# Side-chain replacements in a minibinder for a DUF3558 protein

The starting design was a 65-residue, three-helix minibinder set against strands and loops of a DUF3558 domain-containing protein from *Actinokineospora bangkokensis*.

Target sequence: MRAGRLLVVSVVAVTAGCSTATPGQPVPQEVGAAPSASGSAPVDLADLDPCGLLTESARAELDAAPGKRARDLPSSTGCQWKVNPGAAISESYTVDVAIYPELGTDRITSTGAKTPMSVNSRPAVRFLGAGGSVCVISLEVSATSRVDVSANGAGTNDGALLCPRAETAAELIEPELPPAS

Starting binder sequence: MEEFIEFLIEKGYIDEEDVDSPEVQEFILMAYDFVANGGEGIEISEELRNIFFKIRQQYLFEEDN

Co-folded model of the target and the binder:
Amino acid sequence: MRAGRLLVVSVVAVTAGCSTATPGQPVPQEVGAAPSASGSAPVDLADLDPCGLLTESARAELDAAPGKRARDLPSSTGCQWKVNPGAAISESYTVDVAIYPELGTDRITSTGAKTPMSVNSRPAVRFLGAGGSVCVISLEVSATSRVDVSANGAGTNDGALLCPRAETAAELIEPELPPAS
Amino acid sequence: MEEFIEFLIEKGYIDEEDVDSPEVQEFILMAYDFVANGGEGIEISEELRNIFFKIRQQYLFEEDN
């Protein structure tokens, strides 16, 4: 049932009527975000704000409190959100994010099983962390970089029970990452 | 790592005079693995896992609370 899409293509040609972009909206006015920086890939993961990865609308969707920035480590930056903090213990959990600008999914040090998967078509790996008490979804950013999204809490030390929550958070965070390369 | 060791001493998880002992070094490395790498693949008691997770939350999120 795709016939309507072909018709839409024909309609798009109608824009010939008047330049909607009165000579331009040259993209360069996009602008102040312009690369005064080093000309790295559009977003350098080292400069990415980990607390911005769960957007205000994503926090509202999850019913998550504002994020709390983690102490920076040599290899990573991170943020944490409390989800449903006023709810029953089984529904109250924590989402953590960690940005690893120089360590890809091949550098995950877990000795436990790693299950390949996709999040919004992005290559990812799922595993249990913190001795099995946390579910981690590692999102590939490049061959040498990744973002880990994890869930803990909900009154359980069985990280497998937390994987649906970690996966939901990863689906909300993934759109904020640079394209996988 | 020195900052993390100083944190462990300050919070009373280890004594400064014991830092060079093999047992304390192992504790430090395991705790740091929980902080930095998620502490995967280690078979440890539930009690020790809870201690390392508490250390992680205190160190990363500065919960002086």

Binder Y59, L60 and F61, in helix 3, lay along the target's K68–L73 loop, held by packing and backbone hydrogen bonds. Binder E3 and R56 formed salt bridges with target R71 and D96, respectively. Helix 2 and the following loop reached target Y100, T111 and A130.

All structures and binding outcomes here were computed, not measured. Each mutant was built from and compared with the running best, initially the starting design.

## E3→D + F34→L

This mutant was predicted to bind worse. The shorter aspartate lost the salt bridge to target R71, leucine lost the ring's contact with target A130, and the binder shifted. New contacts with target S75 and L103 apparently did not compensate.

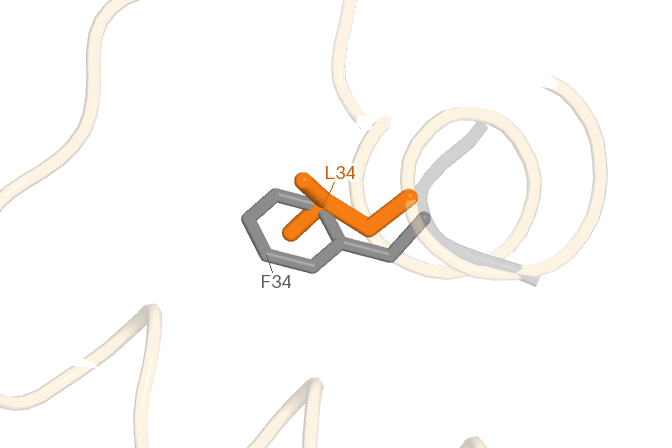
F34→L, with the old binder laid onto the new pose, the old side chain gray and the new orange; target residues, blue elsewhere, are too distant to appear. Only one of the repeated predictions is pictured each time, with dashes for its possible hydrogen bonds; only those that persist from model to model count as bonds in the text.

## Y32→F + R49→E

The pair gave a poorer predicted binder, which could not be placed reliably. Binder Y32 had only grazed target P74, whereas R49 had rested against target A130 and hydrogen-bonded to the G131 backbone. Glutamate cannot donate such a bond, a possible cause.

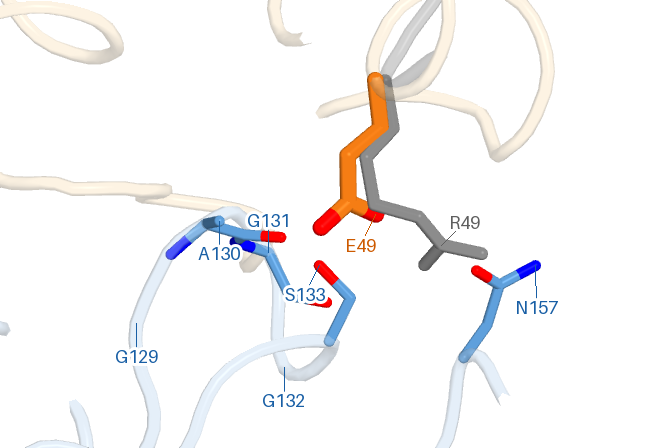
R49→E, laid onto the earlier pose, near target G129–S133 and N157.

## R49→S + R56→N

By the model, this mutant was less likely to bind. Serine still hydrogen-bonded to the target backbone at A130 and G131, but the short, neutral asparagine gave up the salt bridge to target D96. That loss may have mattered, although other contacts changed too.

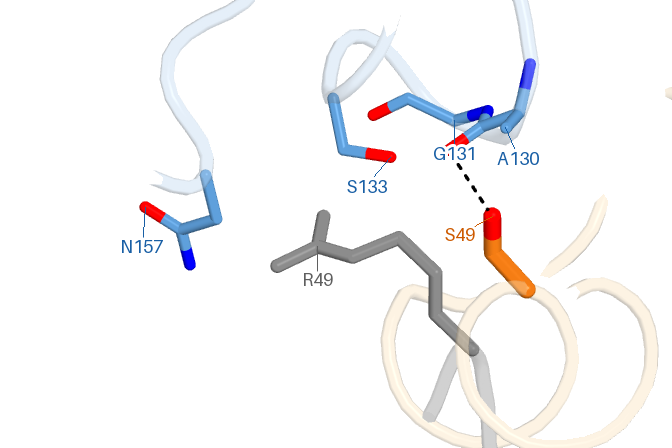
R49→S beside target A130, G131, S133 and N157.

## A36→L + F53→Y

These replacements were expected to make a weaker binder. Previously, binder A36 had hydrogen-bonded through its backbone to target Y100, and binder F53 had leaned on target N152. Added bulk may have crowded either site, but no dependable structure emerged to show it.

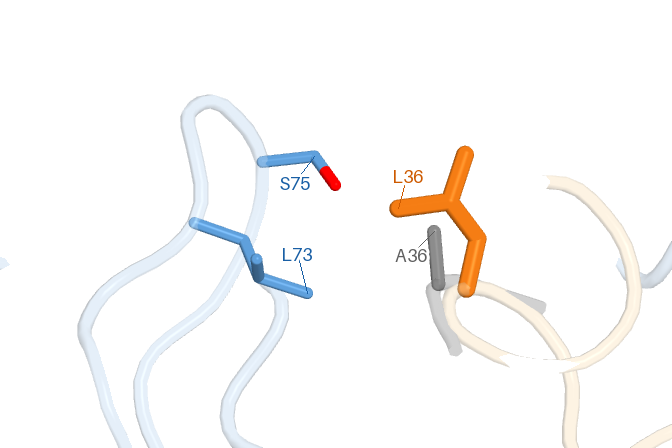
A36→L, laid onto the earlier pose, near target L73 and S75.

## L60→Q + F61→W

The mutant was predicted to bind far worse, and its placement was uncertain. Binder L60 had covered target L73, while F61 had nestled against target K68, R69, A70 and Q80. Polar glutamine may suit the leucine contact poorly, and tryptophan may be too large for the neighbouring site.

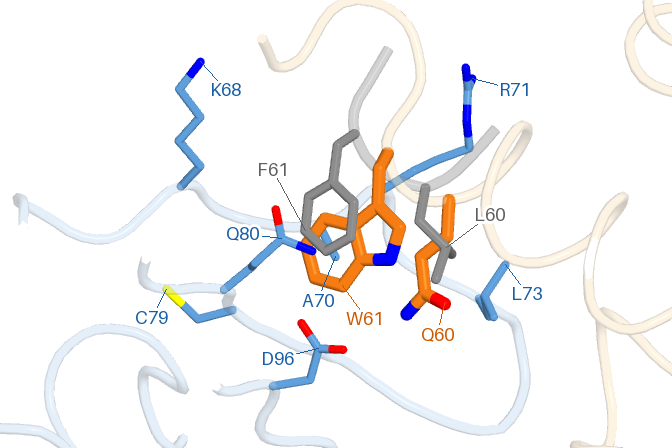
L60→Q + F61→W among target K68, A70, R71, L73, Q80 and D96.

## A36→S + E40→L

This mutant was a better predicted binder and became the running best. Serine only brushed target Y100. Leucine traded glutamate's packing against target S110, F127 and G129 for glancing contact with T111 and G131. Meanwhile, binder R49 moved from target A130 and G131 to hydrogen-bond with N157. These contacts do not clearly explain the gain.

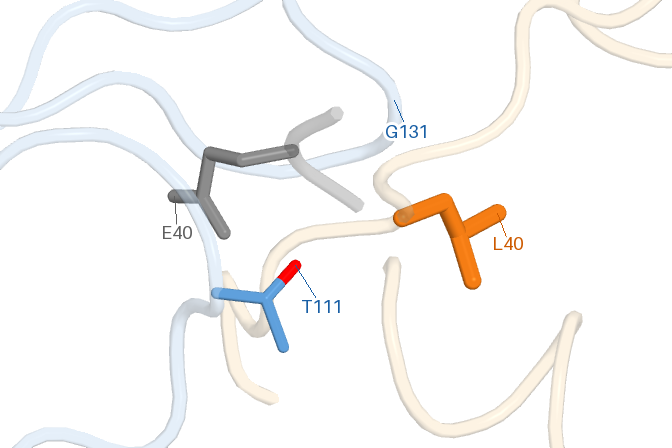
E40→L near target T111 and G131, with the old binder laid onto the new pose.

## G41→I + F53→Y

The model made this mutant far less likely to bind. Tyrosine hydrogen-bonded to target N152, but isoleucine found no lasting partner, and binder V35 left target L73. The binder loop may have needed glycine's flexibility, or the hydroxyl may have been costly to bury.

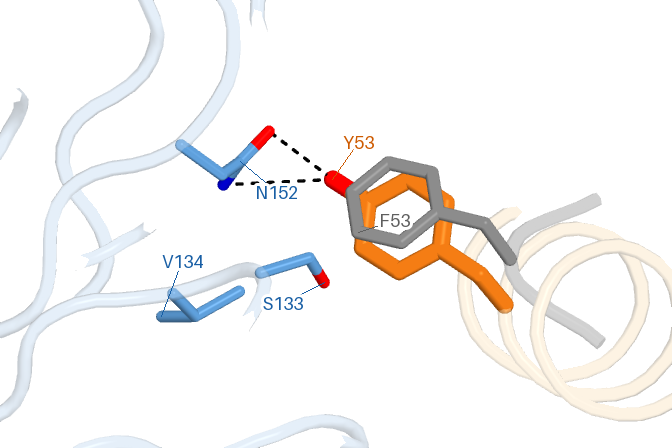
F53→Y beside target S133, V134 and N152.

## R49→V + F53→Y

A much weaker binder was expected from this pair. Binder R49 had reached target S133 and N157. In a shifted pose, valine met target A130 instead, and tyrosine left target N152 for A130 and V134. The recurring setbacks with F53→Y cast suspicion on it, although it was never tested alone.

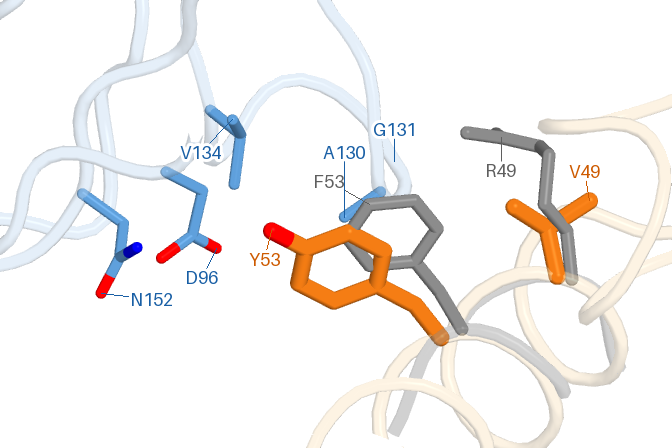
R49→V + F53→Y near target A130, V134 and N152, with the old binder laid onto the new pose.

## R56→K + F61→S

The result was a far poorer predicted binder with no trustworthy placement. Lysine kept the charge but lacked the forked group that had paired with target D96. Serine removed the ring lying against target K68–A70 and Q80, plausibly the greater loss.

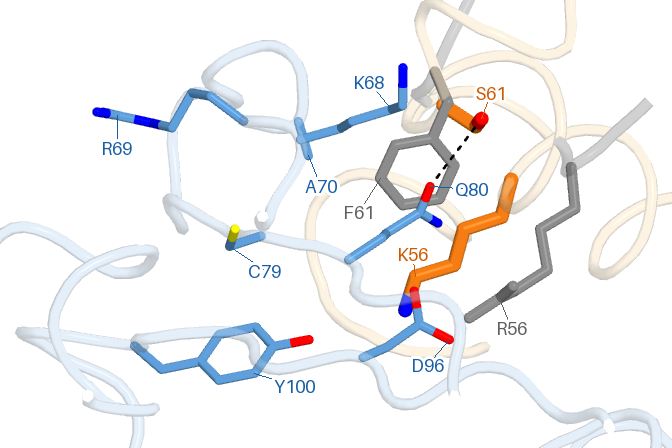
R56→K + F61→S among target K68–A70, Q80, D96 and Y100.

## G38→F + F61→Y

This mutant was predicted to bind better, and both replacements were carried forward. Binder F38 preserved the backbone hydrogen bond with target A130 while laying a ring against strand residues D96, V134 and S150. Binder Y61 retained the old ring's contacts and added a hydrogen bond to target D96, and binder Q57 gained one to target Q80. Either replacement could have helped by extending an existing contact.

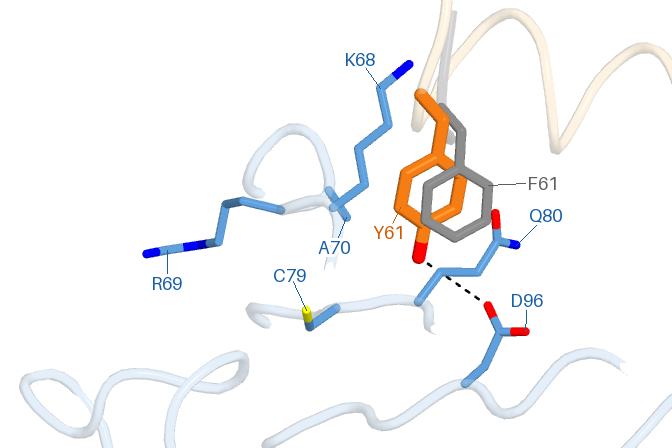
F61→Y beside target K68–A70, C79, Q80 and D96.

## N37→F + E46→D

More likely to bind by the model, this mutant became the running best. Binder N37 had skimmed the target, whereas phenylalanine settled against target Y100 and L103. Aspartate lost only a faint contact with target N157, so the new hydrophobic packing seems the likelier cause.

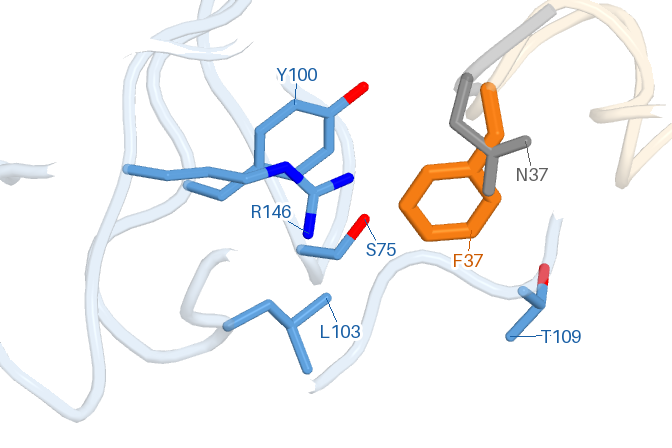
N37→F among target S75, Y100, L103, T109 and R146.

## E3→D + Y59→T

This pair was predicted to bind much worse. Aspartate again lost the salt bridge to target R71. Threonine kept the backbone hydrogen bond to that arginine but not the packing against it and target L73. The binder shifted, and its S36, F37 and F38 each lost a contact, suggesting that the grip around target R71 positioned distant residues too.

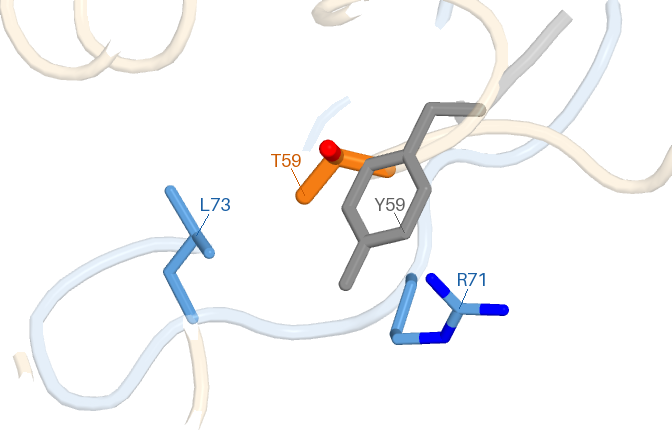
Y59→T beside target R71 and L73.

## L40→E + Y59→F

Predicted binding was about the same, so neither replacement was kept. Glutamate gained packing, backbone hydrogen bonds and a salt bridge to target R146, but approached the like charge of target D148. Phenylalanine held target R71 while losing L73. Gains and costs may have cancelled.

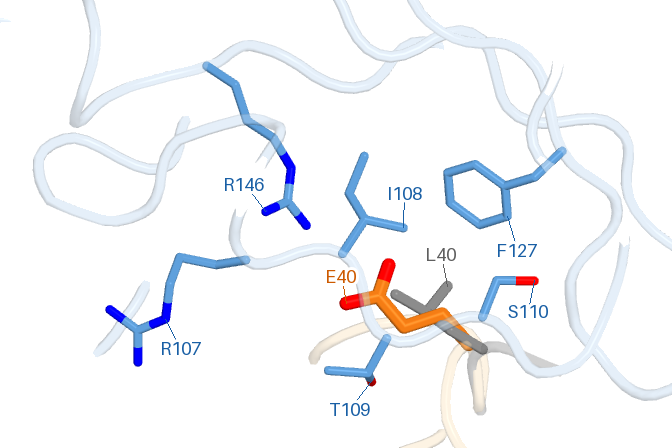
L40→E near target R107–S110, F127 and R146.

## F37→V + Y59→A

This mutant was expected to be a far weaker binder and had no convincing pose. Both replacements removed rings, one from target Y100 and L103, the other from target R71 and L73. The smaller side chains probably could not cover those surfaces.

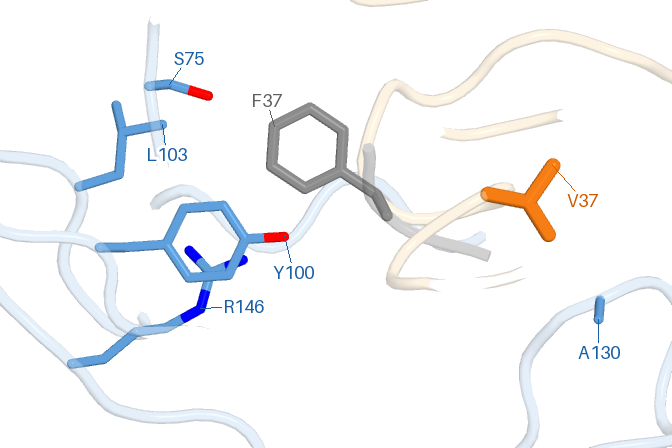
F37→V among target S75, Y100, L103, A130 and R146.

## E3→D + Y59→R

By the model, this mutant was far less likely to bind, and its position was unresolved. Both original residues had engaged target R71. Shortening the acid while placing a positive charge beside that arginine plausibly undermined the site.

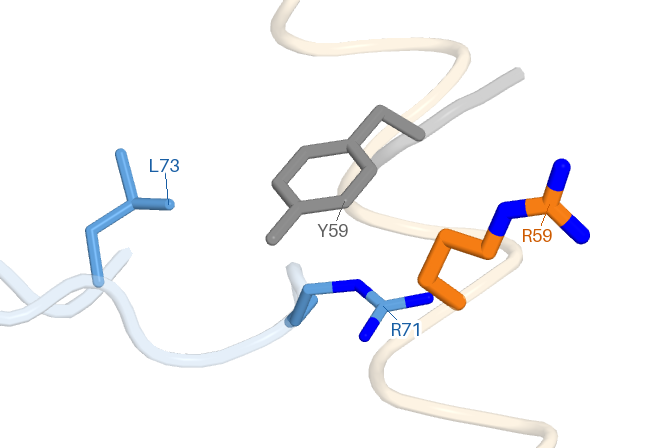
Y59→R, laid onto the earlier pose, beside target R71 and L73.

## A36→S + N37→F + G38→F + E40→L + E46→D + F61→Y

The overall best design carried these six replacements. It had a confidently modelled interface and was predicted to bind far better than the start.

Final binder sequence: MEEFIEFLIEKGYIDEEDVDSPEVQEFILMAYDFVSFFGLGIEISDELRNIFFKIRQQYLYEEDN

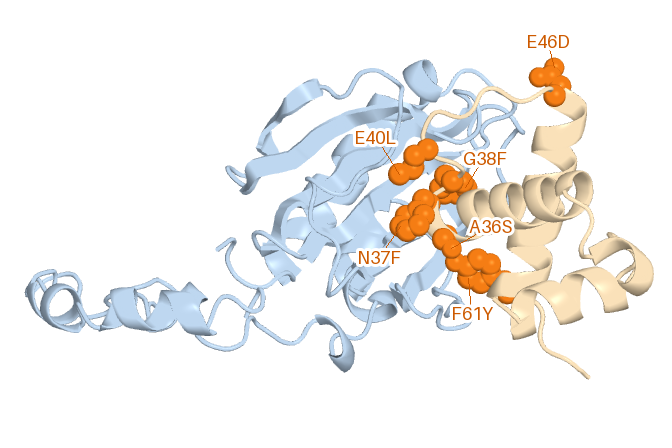
The final complex, with the target pale blue, the binder pale orange and the replaced side chains as orange spheres.

## What this target wants from a binder

Because replacements came in pairs, single-position preferences remain inferences. Along the target's K68–L73 loop, the predictions favor backbone hydrogen bonds supported by a ring at binder position 59, leucine at 60 and tyrosine at 61, whose hydroxyl can reach target D96. They also favor long charged partners: binder E3 for target R71 and binder R56 for target D96.

Elsewhere, the favored binder has phenylalanines at 37, against target Y100 and L103, at 38, against target V134 and S150, and at 53, against target A130, V134 and N152. Binder R49 supplies the reach to target S133 and N157.

The predictions argue against shortening the binder's E3, R49 or R56, removing its interface rings, or combining glutamine at 60 with tryptophan at 61. Tyrosine at binder position 53 also looks best avoided, since every mutant carrying it was predicted to bind worse.